Student: How does a helical binder cover a patch of exposed hydrophobic side chains while accommodating the charges around it? The target is a cold shock domain-containing protein from Pedobacter, and the binder is an 89-residue minibinder.

Target: MRTGIILSYNRAARYGFVKDINGQKIRFYNEDPLTFFQRLDVVRFRIAFIGSCLRAVNVIHVIDKHGKTISMRTMIN

Starting binder: EEELTAEELFEELLQFVKGFSTAEKQIFFAYFLRILQSDEDEKDDIIADLLDRAAKTSPAFRKKLTGKLSVLRRLIRRIFRQKARRRRQ

This is the structural model for those sequences.
Amino acid sequence: MRTGIILSYNRAARYGFVKDINGQKIRFYNEDPLTFFQRLDVVRFRIAFIGSCLRAVNVIHVIDKHGKTISMRTMIN
Amino acid sequence: EEELTAEELFEELLQFVKGFSTAEKQIFFAYFLRILQSDEDEKDDIIADLLDRAAKTSPAFRKKLTGKLSVLRRLIRRIFRQKARRRRQ
């Protein structure tokens, strides 16, 4: 399980990119139809190979002790 | 007064962990998020927990963190000062 941030998210296509703490950009597909991601949201995910391609799977928000999602935006406020 | 943007904060984090292994970076980031979510009076306990976790992972990880503690503490202090200013607005 890795932690990183959302770099971009296309709401219509329901996919985007995460950036892990190595600085590596990894594509993901949003697996939860009720979830919406924004740039700089903090997420946890697993790495998988699908075909020959590296993908981030099981991408979920990191939640604070109060049940709220975390982003780099909220960490600096 | 200098203010960090959210993008700059993540870049500072990437710079801080430069030279750490992937596993070390993941451990550090988890504790760094805990520190930023904590009250300022809790941060030293969380830093102690991080150093203990680093020692249990490898002596090299503990040494790298120890050598960078002053840099880490300055970054944390800068962030908490910025958060305090924004609460007053």

Tutor: We can compare each edited binder with the best so far, the incumbent. All structures and binding changes here are predicted, not measured.

Student: Does L33->V, in the binder's second helix, loosen the predicted hold?

Tutor: Yes, the modelled hold is reduced. Valine still meets target M75, but binder Q37 loses that contact. Leucine's longer reach may seat the helix better.

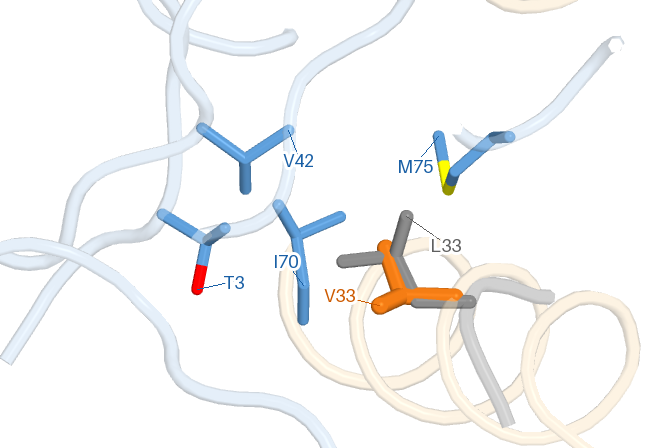
L33->V near target V42 and M75, with the old side chain gray, the new orange and target residues blue. Only one of the repeated predictions is pictured each time, with dashes for its possible hydrogen bonds; a bond that most other predictions lack is treated as absent in the text.

Student: Describe the change in predicted affinity from L36->V.

Tutor: Predicted affinity falls. Position 36 keeps touching target M75, but Q37 again lets go, and binder F10 leaves target I21. Shortening this leucine seems to unsettle packing elsewhere.

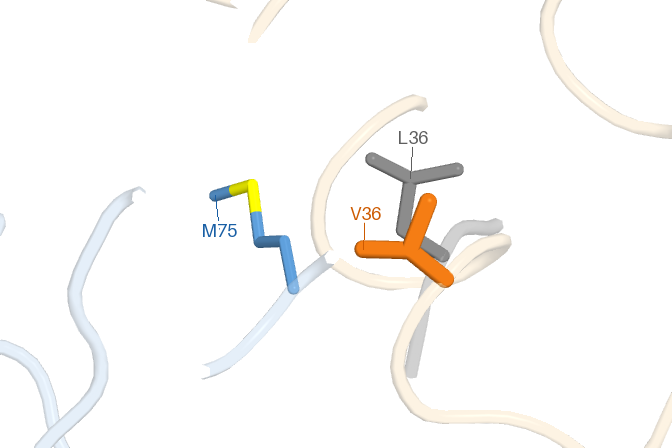
L36->V beside target M75.

Student: Is the Q26->A variant predicted to bind more strongly?

Tutor: No, it appears comparable. Glutamine lies against target R2 and hydrogen-bonds to the T3 backbone, while alanine only grazes I21. Those glutamine contacts look dispensable.

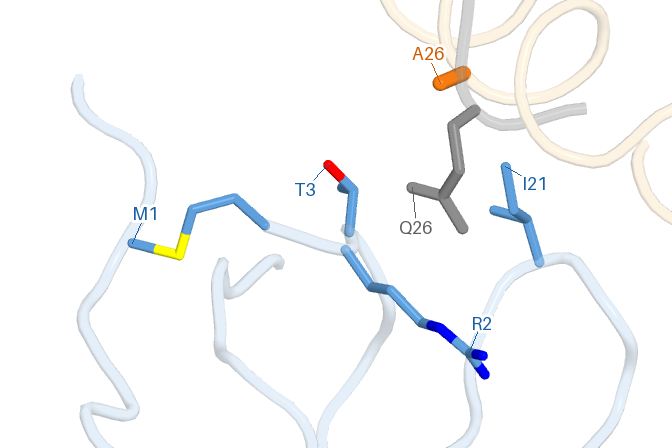
Q26->A near target R2, T3 and I21.

Student: My colleague thinks Q82->W with K83->V binds more poorly than the incumbent. Is that so?

Tutor: Yes, far more poorly in the prediction, with no reliable pose. Both original fourth-helix residues rest on target I76, and K83 also on N77. Added bulk or lost reach could be responsible.

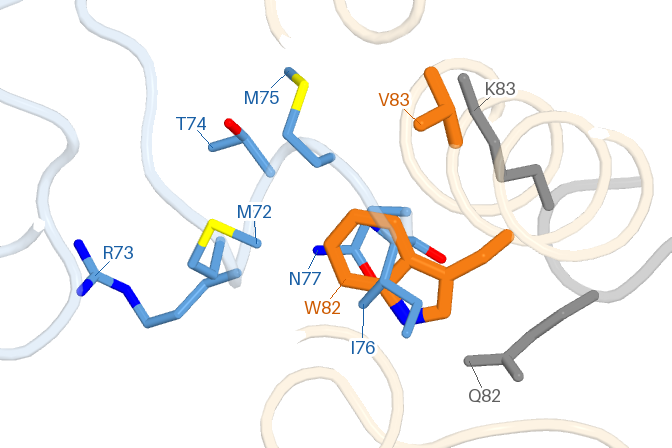
Q82->W and K83->V laid onto the earlier design's pose, near target I76 and N77.

Student: Does E7->Q, in the first helix, weaken the hold?

Tutor: Yes, the predicted hold is greatly reduced. Glutamate lies against target L40, whereas glutamine hydrogen-bonds to R39. The two are similar in size, so losing negative charge near that arginine is a plausible cause.

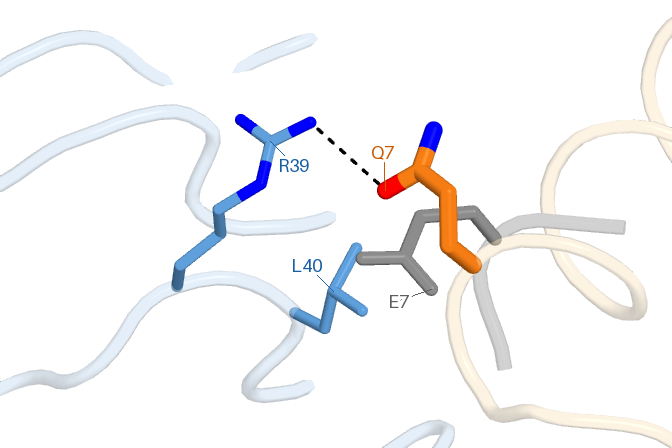
E7->Q beside target R39 and L40.

Student: How does affinity respond to L33->H with K83->T?

Tutor: Predicted affinity falls steeply, and no pose is convincing. Polar histidine replaces the leucine on target M75, and short threonine replaces the lysine on I76 and N77. Either could be costly.

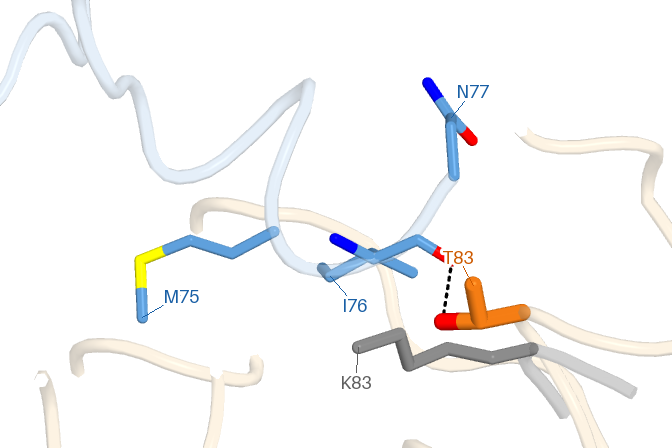
K83->T near target M75, I76 and N77.

Student: Is A6->Y with F10->Y predicted to bind more strongly?

Tutor: No, it appears far weaker and cannot be placed confidently. Binder A6 sits against target M72 and R73, and F10 among I5, K19, I21 and M72. Crowding or a buried hydroxyl might explain it.

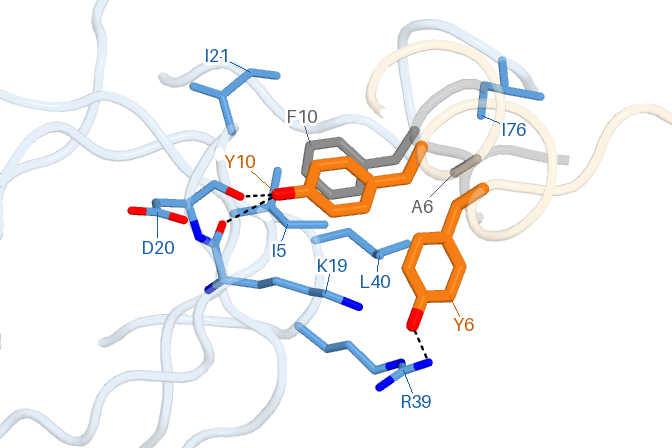
F10->Y and A6->Y near target I5, K19, I21 and L40.

Student: Would my colleague be right that Q26->F binds more poorly?

Tutor: No, predicted binding is comparable. The ring spreads over target R2, T3, D20 and I21 but gives up the backbone hydrogen bond. As with alanine, this position seems tolerant.

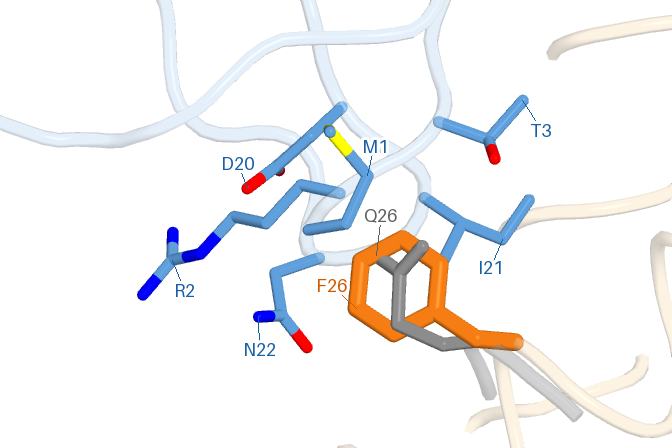
Q26->F near target R2, T3, D20 and I21.

Student: Does Q37->Y reduce the hold?

Tutor: Yes, the computed hold drops sharply. Tyrosine keeps glutamine's contact with target M75, adds I70, and hydrogen-bonds to T74 and the M75 backbone. But binder F10 and L14 both leave target I21, suggesting that the local gain pulls the first helix out of place.

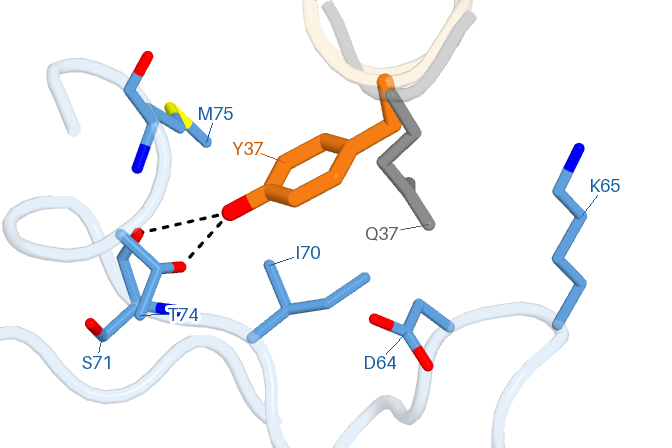
Q37->Y near target I70, T74 and M75.

Student: What happens to predicted affinity with F10->V?

Tutor: It falls a long way. Valine retains target I5 and M72 but no longer reaches K19 or I21. A broad aromatic ring is probably needed to span this patch.

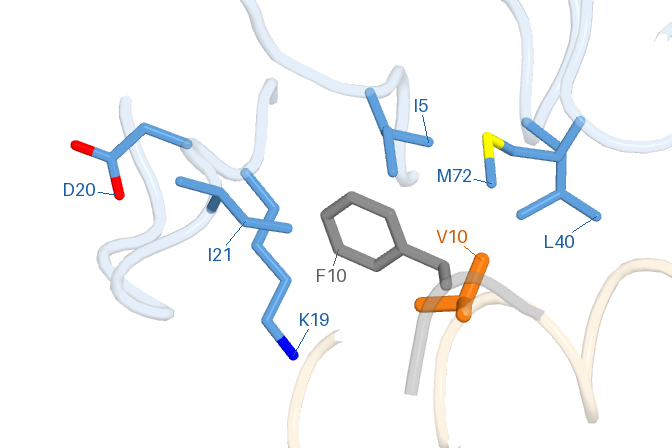
F10->V near target I5, K19, I21 and M72.

Student: Is the F29->Q variant expected to bind more strongly?

Tutor: No, predicted binding is far weaker, without a dependable pose. Phenylalanine in the second helix covers target T3 and I21, a largely nonpolar surface that an amide presumably suits poorly.

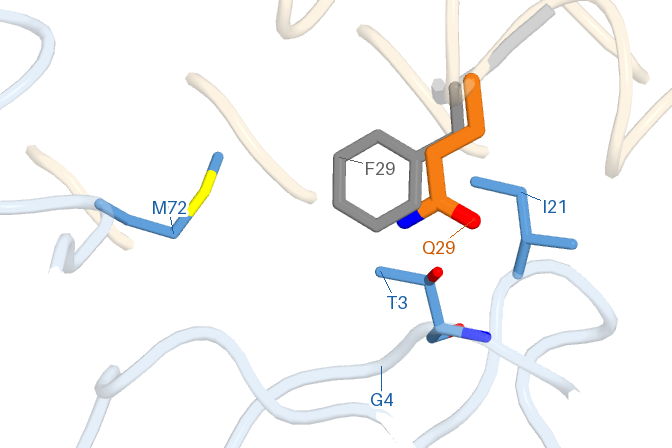
F29->Q near target T3, I21 and M72.

Student: My colleague expects A6->E to bind more poorly. Do the predictions agree?

Tutor: No, modelled binding is comparable. Glutamate keeps target M72 and R73 and adds L40 and I76, while binder F10 loses I21. A flexible side chain apparently fits without a net benefit.

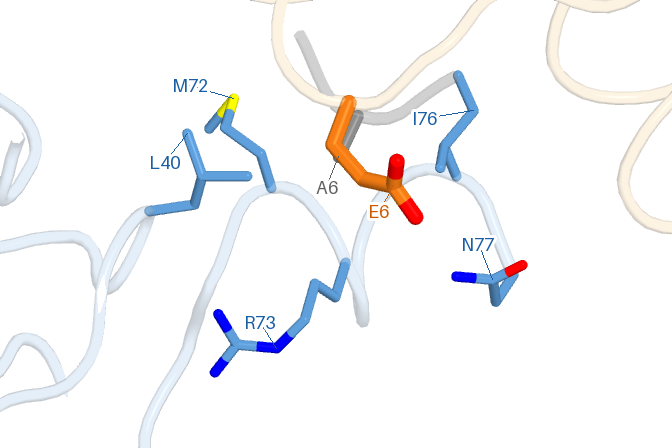
A6->E near target L40, M72, R73 and I76.

Student: Does A6->G with Q26->D loosen the hold?

Tutor: No, the predicted hold becomes firmer, and this is the new incumbent. Glycine gives up alanine's packing, only brushing target L40, M72 and I76. Aspartate keeps the hydrogen bond to the T3 backbone and trades R2 for I21. A short acid may suit that backbone, but neither edit appears alone, so the credit stays with the pair.

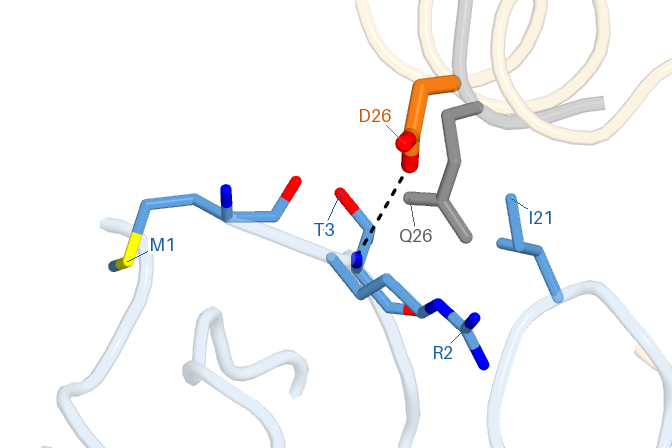
Q26->D near target R2, T3 and I21.

Student: On that incumbent, describe the effect of K25->V with F29->Y.

Tutor: Predicted affinity falls sharply. Valine still touches target I21 but loses lysine's hydrogen bond to N22. Tyrosine extends from I21 to T3, V42 and M72, yet binder T22 and D26 lose their bonds to target N22 and the T3 backbone. The extra packing may not repay these polar losses.

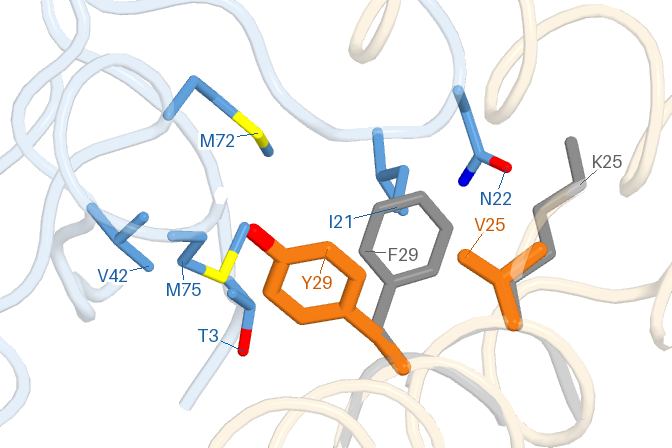
F29->Y and K25->V near target T3, I21, N22 and V42.

Student: Is L9->R with F29->A predicted to bind more strongly?

Tutor: No, it appears far weaker, and the binder shifts. Arginine swaps leucine's packing on target M72 for a backbone hydrogen bond. Alanine still touches I21, but with much less surface. Losing two large hydrophobic groups probably undermines the fit.

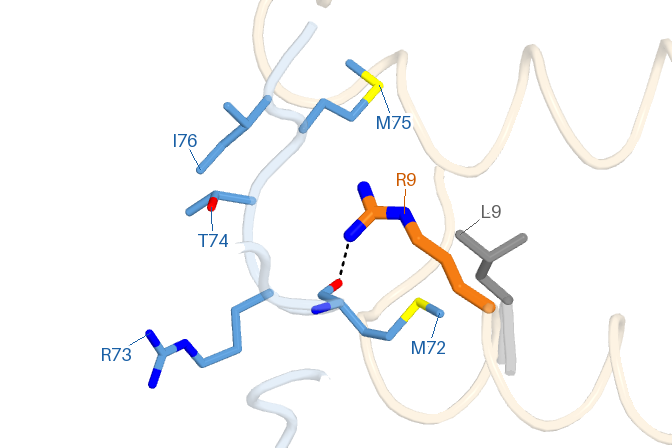
L9->R near target M72 and I76.

Student: Does K83->E with R87->Y bind more poorly, as my colleague suspects?

Tutor: Yes, the predicted loss is large. Glutamate leaves target I76 and N77 and merely skims T74 and M75. Tyrosine finds no lasting partner, though R87 only grazes N77 itself. Every variant replacing K83 fares badly, but each carries a second edit.

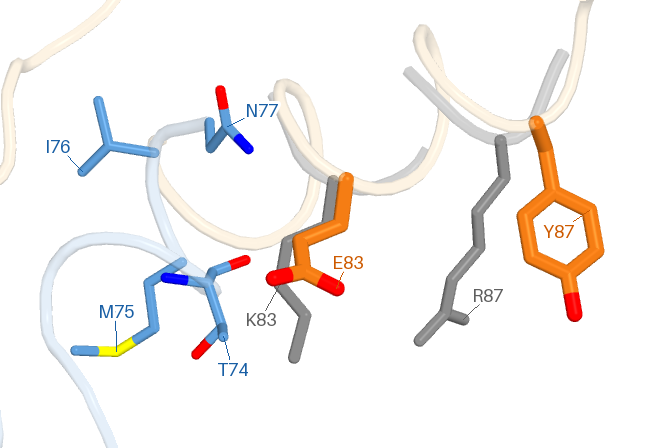
K83->E and R87->Y near target M75, I76 and N77.

Student: Does E7->R with R87->M reduce the hold?

Tutor: Yes, the modelled hold weakens. In this incumbent, E7 forms a salt bridge with target R39. Arginine keeps the L40 contact but loses the bridge and brings positive charge near target K19, while methionine has no stable contact. Together with E7->Q, this suggests a preference for an acid.

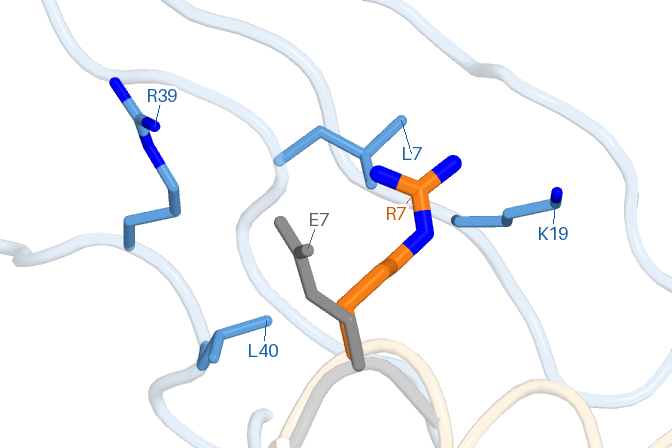
E7->R near target K19, R39 and L40.

Student: Describe the change in predicted affinity from V17->M.

Tutor: Predicted affinity rises, and this becomes the incumbent. Both side chains only brush target I21, so the contacts don't explain the gain. Methionine favors helices more than valine does, which might help the first helix.

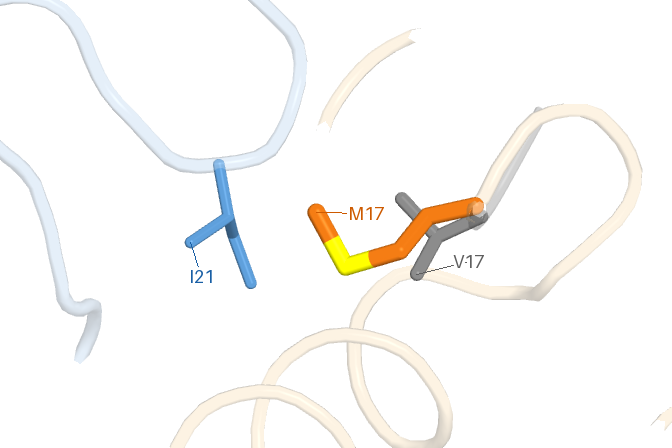
V17->M beside target I21.

Student: Is L9->A with R86->V predicted to improve on that?

Tutor: No, it appears to bind far more weakly. Alanine scarcely reaches target M72, where leucine packs, and valine loses arginine's packing and hydrogen bond with N77. Binder L33 and Q37 also leave target M75. Both edits shorten contacting side chains, so either may matter.

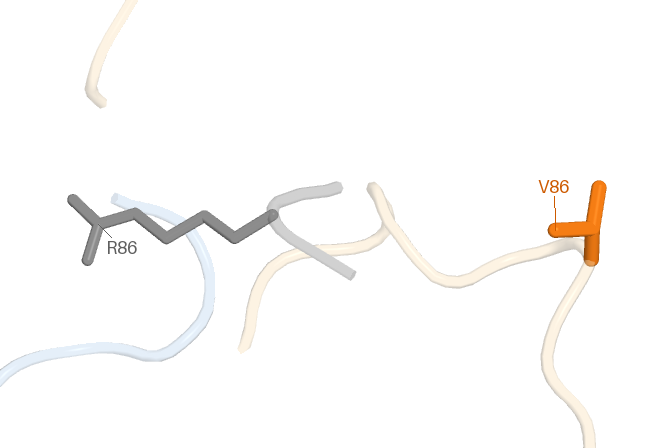
R86->V with the old binder laid onto the new pose, and no target residue close enough to draw.

Student: Which design is best overall?

Tutor: The one carrying A6->G, Q26->D and V17->M. It is predicted to bind far better than the start, with a confidently modelled interface.

Final binder: EEELTGEELFEELLQFMKGFSTAEKDIFFAYFLRILQSDEDEKDDIIADLLDRAAKTSPAFRKKLTGKLSVLRRLIRRIFRQKARRRRQ

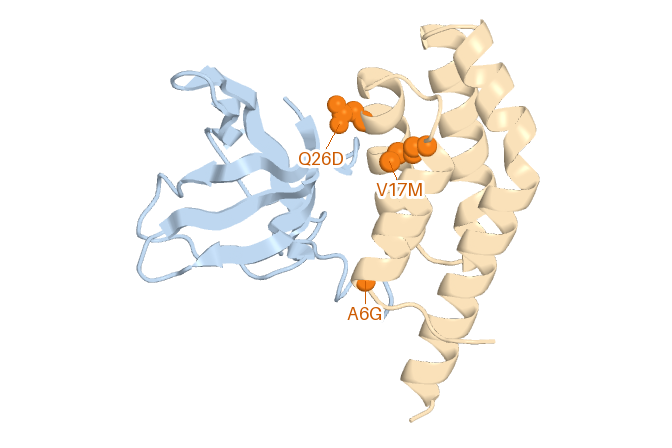
The final complex, with the target pale blue, the binder pale orange and side chains that differ from the start as orange spheres.

Student: What does this target want from a binder?

Tutor: The predictions favor a hydrophobic center: binder F10 on target I5, K19 and M72, F29 on T3 and I21, and L33 and L36 on M75. Single edits support each of these. Paired edits also suggest keeping L9 against target M72, and the long K83 and R86 side chains against the target's I76 and N77 end.

Around that center they favor complementary polar groups. In the final model, binder E7 and E11 form salt bridges with target R39 and K19, binder T22 and K25 hydrogen-bond to target N22, and binder D26 to target T3. Binder positions 6 and 26 tolerate some variety, with glycine and aspartate favored together, and methionine is preferred over valine at 17.

The predictions argue against shrinking the central hydrophobic side chains or making them polar, removing the acid at 7, and putting tyrosine at 37, where new contacts come with losses elsewhere.